# An antibody Fv against the helical face of a PadR family regulator

The target is a PadR family transcriptional regulator from Thermoprotei, possibly a single domain of the full protein. Its site is mostly helical and combines exposed tyrosines and a methionine with many arginines.

Target sequence: MSRAYRRLVRKLTVEVLWLYVAKVIADSGPMRAYDIRKAIEARFGFRPRAMTVYTVVYRMVREGLLQPVRVGDSTVYSLTELGRRELEAALEYLKRVVLGLSSGSGGPSP

Starting Fv: VH: QVQLQQSGPGLVKPSGTLSLTCAVSGASLSDKASWSWVRQSPGRGLEWIGGIFAGEVTAYSPSLKSRVTMSVDQPKNQFSLHLTSVTAADTAVYYCARFSDDDHYWGQGTLVTVSS VL: DIQLTQSPSSLSVSVGDRVTITCRASQAILDDIAWYQQKPGKAPKLLLYAVDKLQSGVPSRFSGSGSGTDFTLTISSLQPEDFATYYCQHLGPITFFGGGTKVEIK

Predicted starting complex, target first:
């Protein structure tokens, strides 16, 4: 794979990690931060770094996309209503990007 | 370069409050890192006290969480430790540290003695 | 919570010896293991992170390995400056250290 292609993969995985965090929680329910990291690797085939995942999770909580919930001695993170809406909006945006790049029309607006 | 400089008193009376500050240069407290306090005593080795993740969210050692608080001073790029109700068992060298995925940085250490 | 058990607690060795230190986690972990060297009166110095990644400026005689619950630090040929105490660390939401291994001159 070219360097340009590898950069694309990085930009669409690690650099937008919040999307993958939201998706694994949306599909599998609340989970611990450590379990989020494992779920992303198992499902999407890349292993995000630990501090990157924890930082993203904590920022998502601050932004209202996730909320912490105590379960026994552990904290799990659930997707909020805002988090669900933002995930849906992001997925719709990505569909439009793929459609535009896949299009043979060759002249859409910039 | 990332540098961590500690300040605070090295002598605390029993039942008092241990207070230390770590001044950070060469990095932002909002970096993808844990801004931590760690202590070391002759009988206990290295013990993590707690950390502030990306300068925002704290986690504390379960054994100390009832007595510990940490805070951030964003304008000064500093973070602080407060440990209440200290006893002789809290006598240790205290370090601040930055733990990221690839790099770890430590302050110079502060010996804090709990003594009458 | 993940507990780390480090062994041995001390070693008496000679310059040139191969040194192996182990760190066992109470449950399986991914790659969040670091290794430190500490000399008296100094802060710990990072040697390796992510199990086997050598920190910049650390000599290549230091190496790490392991997976699951069992992790190892190896010094291939001990040098005089390597007499120190070594610690493993699990970097998680709550951070844990091993109990340390003191490497002493025989």
């Amino acid at each position: 794979m070219s360097r340009a292609y590898r950069r694309l993969v990085r930009k669409l995985t690690v650099e937008v990690l919040w999307l993958y965090v939201a998706k694994v929680i949306a599909d599998s329910g609340p989970m611990r931060a450590y379990d989020i990291r494992k779920a992303i690797e198992a499902r999407f085939g890349f292993r995000p770094r630990a501090m990157t995942v924890y930082t993203v999770v904590y920022r998502m909580v601050r932004e209202g996309l996730l909320q912490p919930v105590r379960v026994g001695d552990s904290t799990v993170y659930s997707l909020t209503e805002l988090g669900r809406r933002e995930l849906e909006a992001a997925l719709e945006y990505l569909k439009r990007v793929v459609l535009g790049l896949s299009s043979g029309s060759g002249g859409p607006s910039p | 370069q990332v540098q961590l400089q500690q300040s605070g008193p090295g002598l605390v009376k029993p039942s008092g409050t241990l207070s230390l500050t770590c001044a950070v240069s060469g990095a932002s407290l909002s970096d993808k890192a844990s801004w931590s306090w760690v202590r070391q005593s002759p009988g206990r080795g290295l013990e993590w006290i707690g950390g502030i993740f990306a300068g925002e969210v704290t986690a504390y050692s379960p054994s100390l969480k009832s007595r510990v608080t940490m805070s951030v001073d964003q304008p000064k790029n500093q973070f602080s430790l407060h440990l209440t109700s200290v006893t002789a068992a809290d006598t240790a060298v205290y370090y601040c540290a930055r733990f990221s995925d690839d790099d770890h940085y430590w302050g110079q250490g502060t010996l804090v003695t709990v003594s009458s | 919570d993940i507990q780390l058990t480090q062994s041995p607690s001390s070693l008496s060795v000679s310059v040139g010896d191969r040194v192996t230190i182990t760190c066992r986690a109470s449950q399986a972990i991914l790659d969040d293991i670091a290794w430190y060297q500490q000399k008296p009166g100094k802060a710990p110095k990072l040697l390796l992170y992510a199990v086997d990644k050598l920190q910049s400026g650390v000599p290549s005689r230091f190496s790490g390995s392991g997976s699951g619950t069992d992790f190892t630090l190896t010094i291939s040929s001990l040098q005089p400056e390597d007499f120190a105490t070594y610690y493993c660390q699990h970097l998680g939401p709550i951070t844990f250290f091993g109990g340390g291994t003191k490497v002493e001159i025989k």

All structures and outcomes described here come from computation, and none has been measured. Numbering is sequential along each chain. Binder residues carry VH or VL, and unprefixed residues belong to the target. Each candidate is built on, and compared with, the best design so far, called the incumbent.

## The loops around M51 and Y54

Following VH S30→E/F53→R, the Fv is predicted to bind more weakly. VH S30 makes no steady contact, whereas VH F53 rests against M51, Y54 and Y58. The candidate has no reliable pose, but arginine plausibly suits this hydrophobic patch poorly.

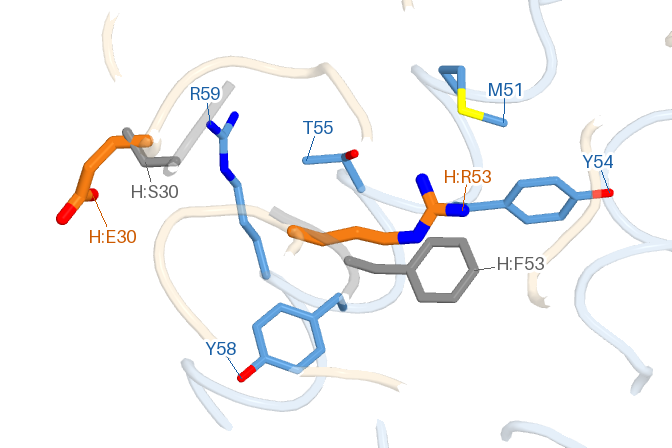
VH F53→R/S30→E beside M51, Y54, T55, Y58 and R59, with old side chains gray, new ones orange and target residues blue. Each close-up shows one of several predicted models, with close polar atoms joined by dashes; the text goes by what most predictions agree on, which may be fewer bonds.

Predicted affinity for the VL I29→V/L91→R candidate goes down sharply. VL I29 only grazes Y34, while VL L91 packs against M51. The new binding mode is uncertain; a positive charge replacing that nonpolar contact is the likelier cause.

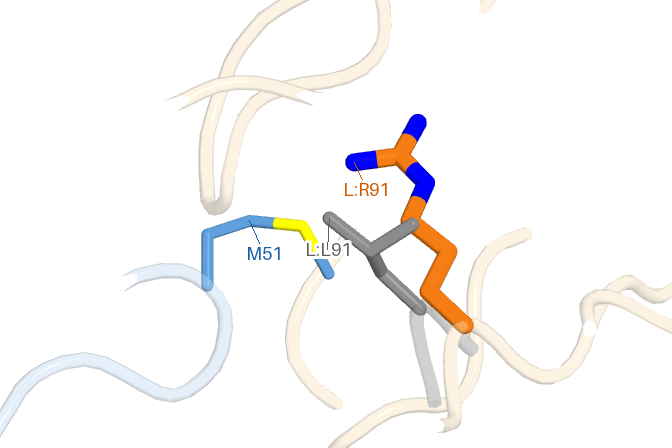
VL L91→R beside M51.

As a result of VH V57→M/D101→K, much predicted affinity is lost. VH V57 lies against Y58, and VH D101 hydrogen-bonds to the backbone of A50, M51 and T52. No dependable pose emerges. Lysine cannot accept hydrogen bonds as a carboxylate does, and would bring positive charge near R49.

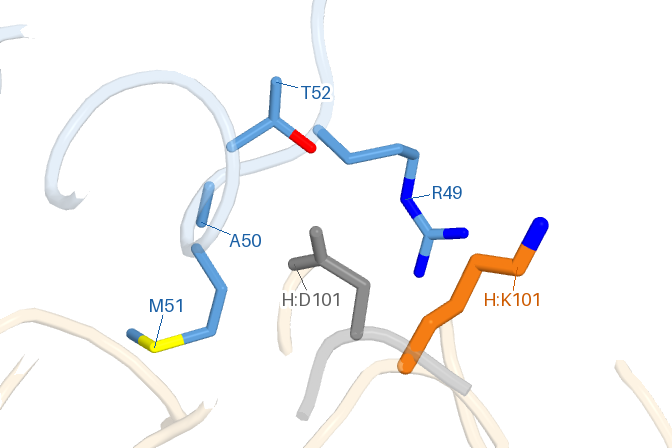
VH D101→K, overlaid on the earlier pose, with R49, A50, M51 and T52.

Following VL I29→E/G92→Y, modelled binding is weaker. The original residues just brush Y34 and Y54, respectively. With the candidate's placement unresolved, contacts do not explain the decline.

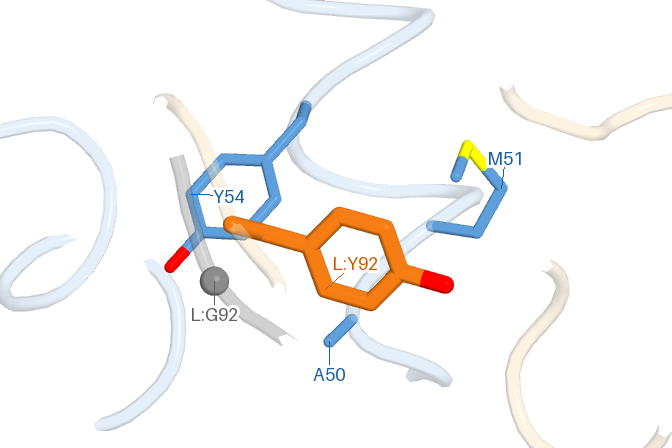
VL G92→Y near A50, M51 and Y54.

Predicted affinity for VL L30→Q/G92→N goes down. VL L30 packs on R37 and hydrogen-bonds to Y34 through its backbone. The candidate cannot be placed reliably; losing leucine's packing or glycine's flexibility could be responsible.

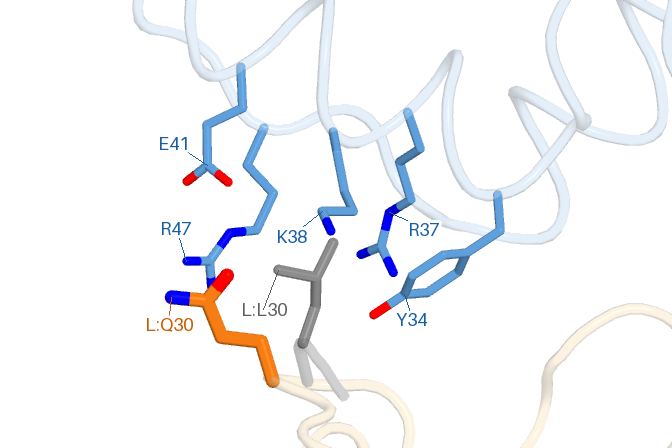
VL L30→Q, overlaid on the earlier pose, with Y34, R37, K38, E41 and R47.

With VH K32→P/S34→L, predicted affinity is neither appreciably gained nor lost. Proline reduces the packing of VH K32 on T52 and T55 to glancing contact, while leucine firms up contact with M51. The effects may cancel, and the incumbent stays.

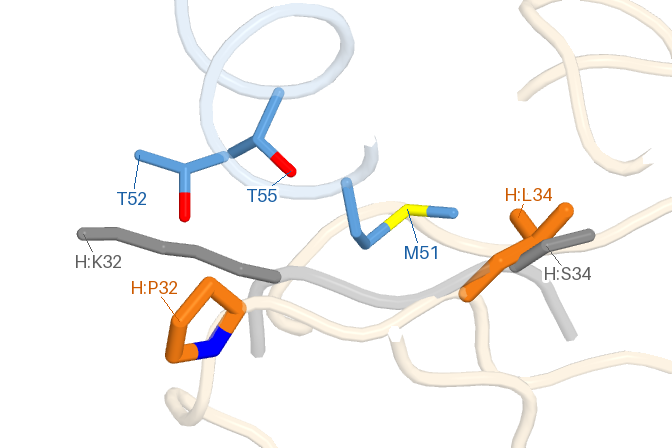
VH K32→P/S34→L with M51, T52 and T55.

Following VH F53→Y/S100→W, the Fv is expected to bind far more weakly. Both mutations add bulk near M51, which VH F53 packs against and VH S100 skims. Crowding is plausible, although the pose is too uncertain to show it.

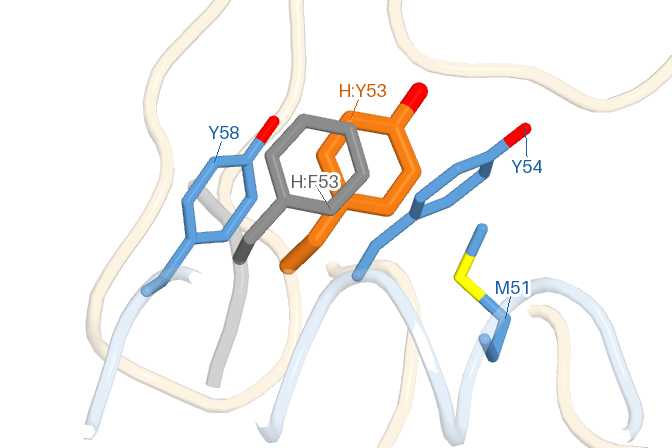
VH F53→Y, overlaid on the earlier pose, with M51, Y54 and Y58.

Predicted affinity for VH D101→I/VL P93→F goes down steeply. Isoleucine cannot reproduce the aspartate's side-chain hydrogen bonds, and phenylalanine replaces a compact proline lying against Y54. Neither can be placed with confidence.

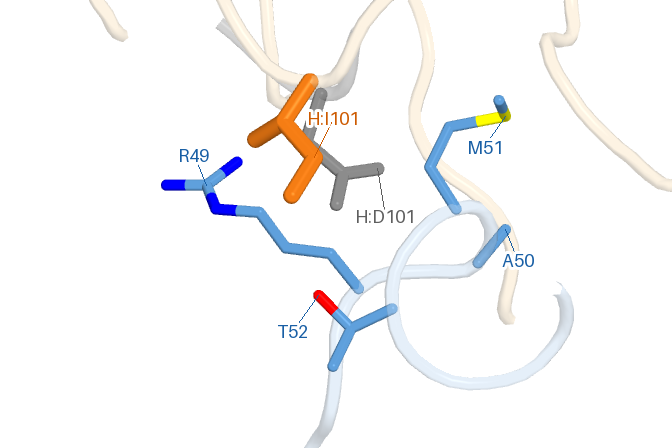
VH D101→I with R49, A50, M51 and T52.

As a result of VL D31→S/P93→F, predicted affinity is lost. Serine removes the charge that pairs with R37 and R47, and the pose is again unresolved. Both candidates carrying VL F93 decline, but neither isolates it.

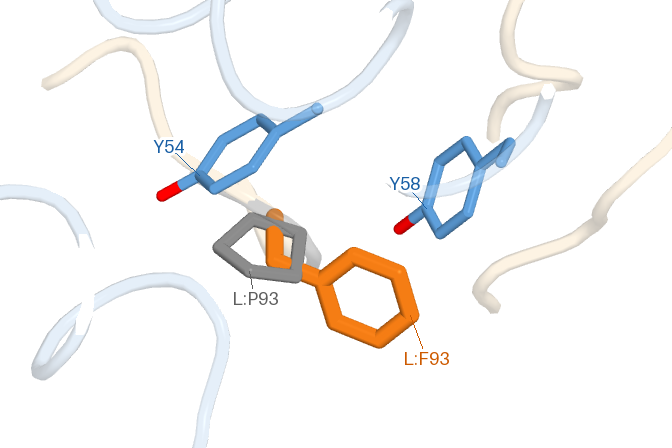
VL P93→F beside Y54 and Y58.

## CDR-H2 and its neighbours along the Y58 helix

Following VH F53→L/E56→D, the Fv is predicted to bind much more strongly, and this candidate becomes the incumbent. Leucine keeps Y54 and Y58 but gives up M51. Aspartate forms salt bridges with both R59 and R62, where glutamate reaches only R62.

The smaller side chains may let the Fv settle differently: the VL A28 backbone now hydrogen-bonds to R32, and VL L30 meets K38. The gain comes despite VH K32 approaching the like-charged R59 and VH D101 losing its packing on M51.

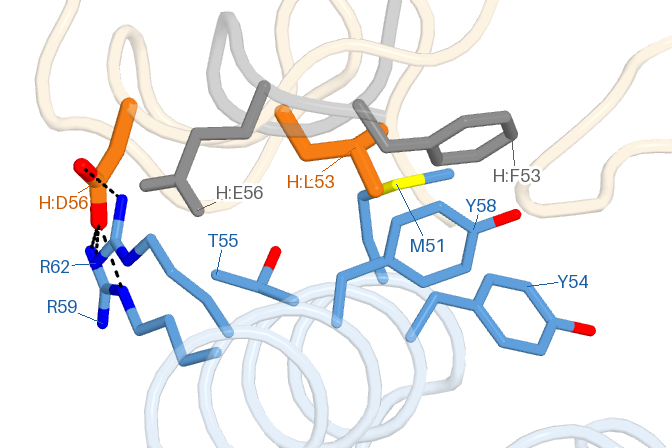
VH F53→L/E56→D with M51, Y54, T55, Y58, R59 and R62.

Predicted affinity for VH D56→Y/VL L30→V goes down markedly. Tyrosine packs on R62 but forfeits both salt bridges, and VH V57 loses R59. Valine retains K38 and adds R47 and a backbone hydrogen bond to Y34, so the missing charge seems the more probable cause.

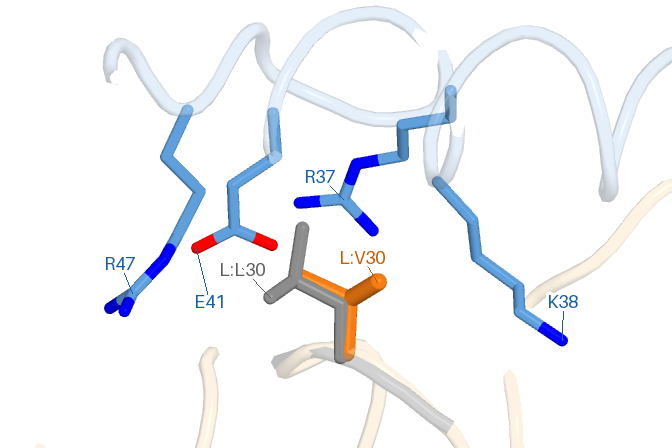
VL L30→V, with the earlier binder overlaid on the new pose, beside R37, K38, E41 and R47.

As a result of VH L53→F/VL L91→F, a large amount of predicted affinity is lost. VH F53 regains M51, and VL F91 keeps M51 but lacks the leucine's backbone hydrogen bond to Y54. Two rings may crowd the methionine, even though the VL P93 backbone gains a hydrogen bond to Y58.

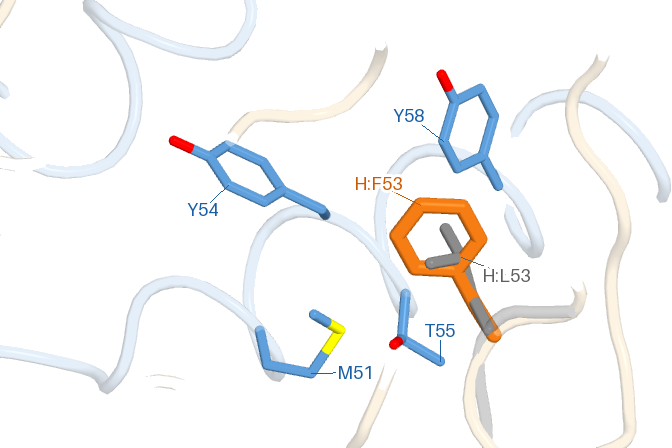
VH L53→F with M51, Y54, T55 and Y58.

Following VH S100→I/VL P93→K, modelled binding is far weaker. VH S100 lightly contacts R49 and M51, while VL P93 now nestles among Y34, Y54 and Y58. No convincing pose results, but burying a charge among those rings would probably be costly.

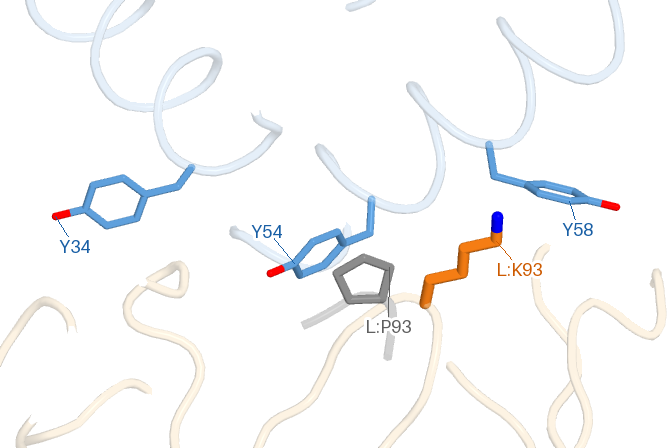
VL P93→K with Y34, Y54 and Y58.

Predicted affinity for VH A54→I/A59→P goes down substantially. Isoleucine turns light contact with T55 and R59 into packing, and proline, like alanine, only grazes Y58. However, VH L53 loses Y54 and VH K32 loses T55, suggesting that added bulk or a constrained backbone displaces neighbouring residues.

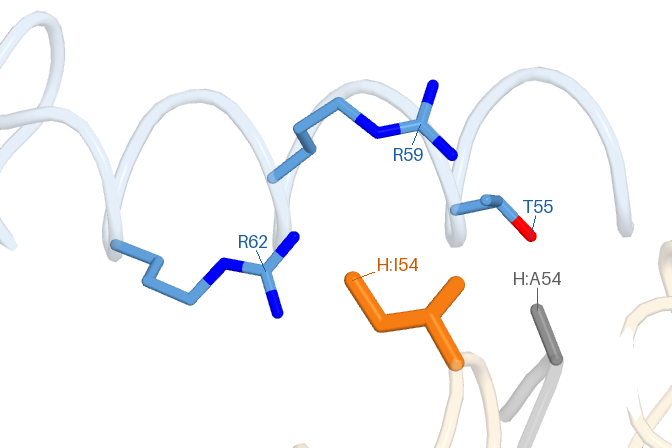
VH A54→I, with the earlier binder overlaid on the new pose, beside T55, R59 and R62.

## The Y34 helix and the adjoining surface

As a result of VL L30→Y/D32→Q, predicted affinity is gained, and this candidate becomes the incumbent. Tyrosine keeps K38, adds packing on Y34 and hydrogen-bonds to D35. Glutamine rests on A50, giving up a salt bridge with R37 and a hydrogen bond to Y54. The tyrosine's ring and hydroxyl may outweigh those losses, though neither mutation is tested alone.

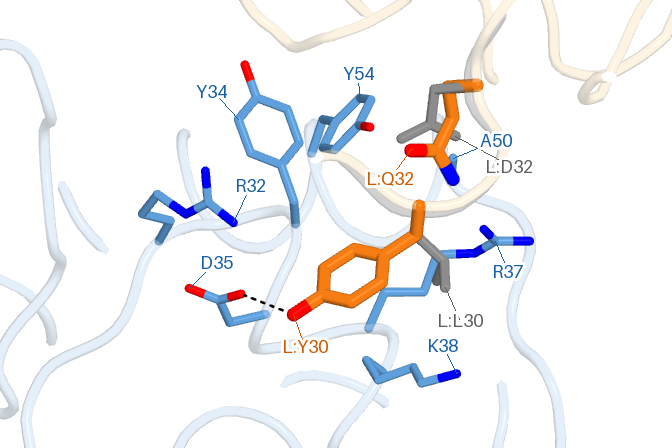
VL L30→Y/D32→Q with R32, Y34, D35, R37, K38, A50 and Y54.

Following VH L53→I/VL P93→M, the Fv is predicted to bind about as strongly as before, so the incumbent stays. Isoleucine trades Y54 for M51 and T55 while keeping Y58. Methionine retains proline's three tyrosines and also reaches A33, V57 and Y77. This wider contact brings no evident net benefit.

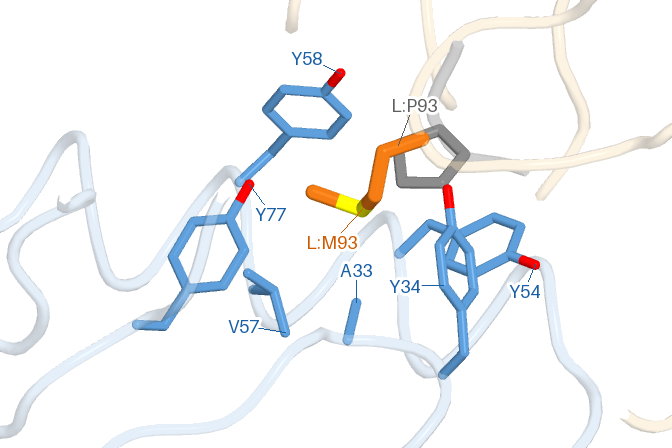
VL P93→M with A33, Y34, Y54, V57, Y58 and Y77.

Predicted affinity for VH S34→R/D101→K goes down sharply. In the incumbent, VH S34 skims M51, and VH D101 pairs with R37 while hydrogen-bonding to the A50 and M51 backbone. The candidate has no trustworthy pose, consistent with repulsion between two new positive charges and the basic site.

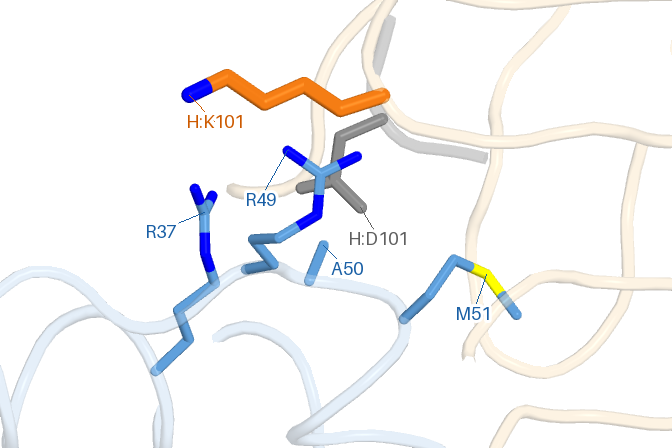
VH D101→K, overlaid on the earlier pose, with R37, R49, A50 and M51.

As a result of VH V57→W/VL D31→G, much predicted affinity is lost. Tryptophan keeps only Y58 of valine's contacts with Y58, R59 and R62, and VH D56 loses its bridge to R59. Glycine abandons the salt bridges with R37 and R47. New contacts from VL Y30 to R37 and E41 apparently cannot compensate.

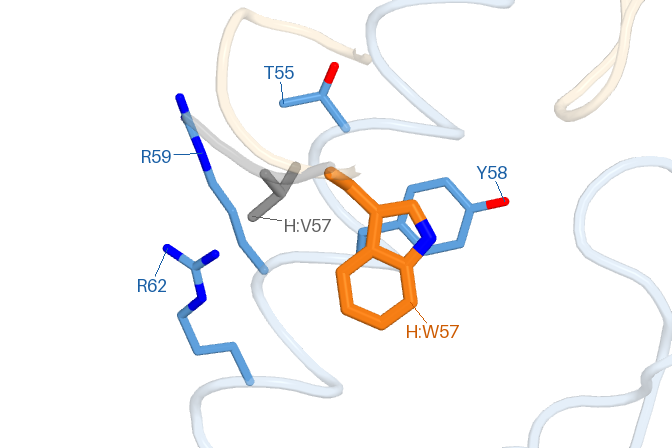
VH V57→W with T55, Y58, R59 and R62.

## The assembled interface

The best design carries VH F53→L/E56→D and VL L30→Y/D32→Q. Its interface is modelled with confidence, and it is predicted to bind far more strongly than the starting Fv.

Final Fv: VH: QVQLQQSGPGLVKPSGTLSLTCAVSGASLSDKASWSWVRQSPGRGLEWIGGILAGDVTAYSPSLKSRVTMSVDQPKNQFSLHLTSVTAADTAVYYCARFSDDDHYWGQGTLVTVSS VL: DIQLTQSPSSLSVSVGDRVTITCRASQAIYDQIAWYQQKPGKAPKLLLYAVDKLQSGVPSRFSGSGSGTDFTLTISSLQPEDFATYYCQHLGPITFFGGGTKVEIK

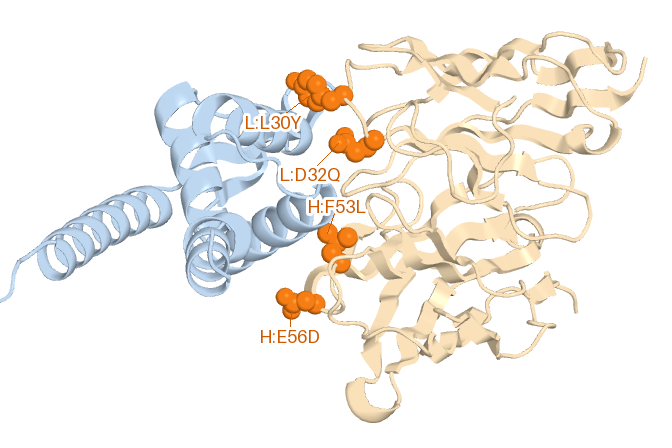
The whole final complex, with the target pale blue, the binder pale orange and side chains that differ from the start as orange spheres.

The predictions favor acidic side chains facing the target's arginines: VH D56 at R59 and R62, VH D102 at R49, VL D31 at R37 and R47, and VH D101 at R37 and the backbone of A50 and M51. Every candidate that removes the charge at VH 56, VH 101 or VL 31 fares worse, although the gain with VL Q32 shows that not every salt bridge is required.

Against M51, Y54 and Y58, they favor moderately sized nonpolar residues: leucine at VH 53 and VL 91, valine at VH 57 and proline at VL 93. Isoleucine at VH 53 with methionine at VL 93 is tolerated. At the edge formed by Y34, D35 and K38, the favored design uses VL Y30 to both pack and hydrogen-bond.

Because all mutations come in pairs, individual preferences remain inferences. The predictions argue against adding positive charge, stripping the central carboxylates, or placing more aromatic bulk around M51 and Y58.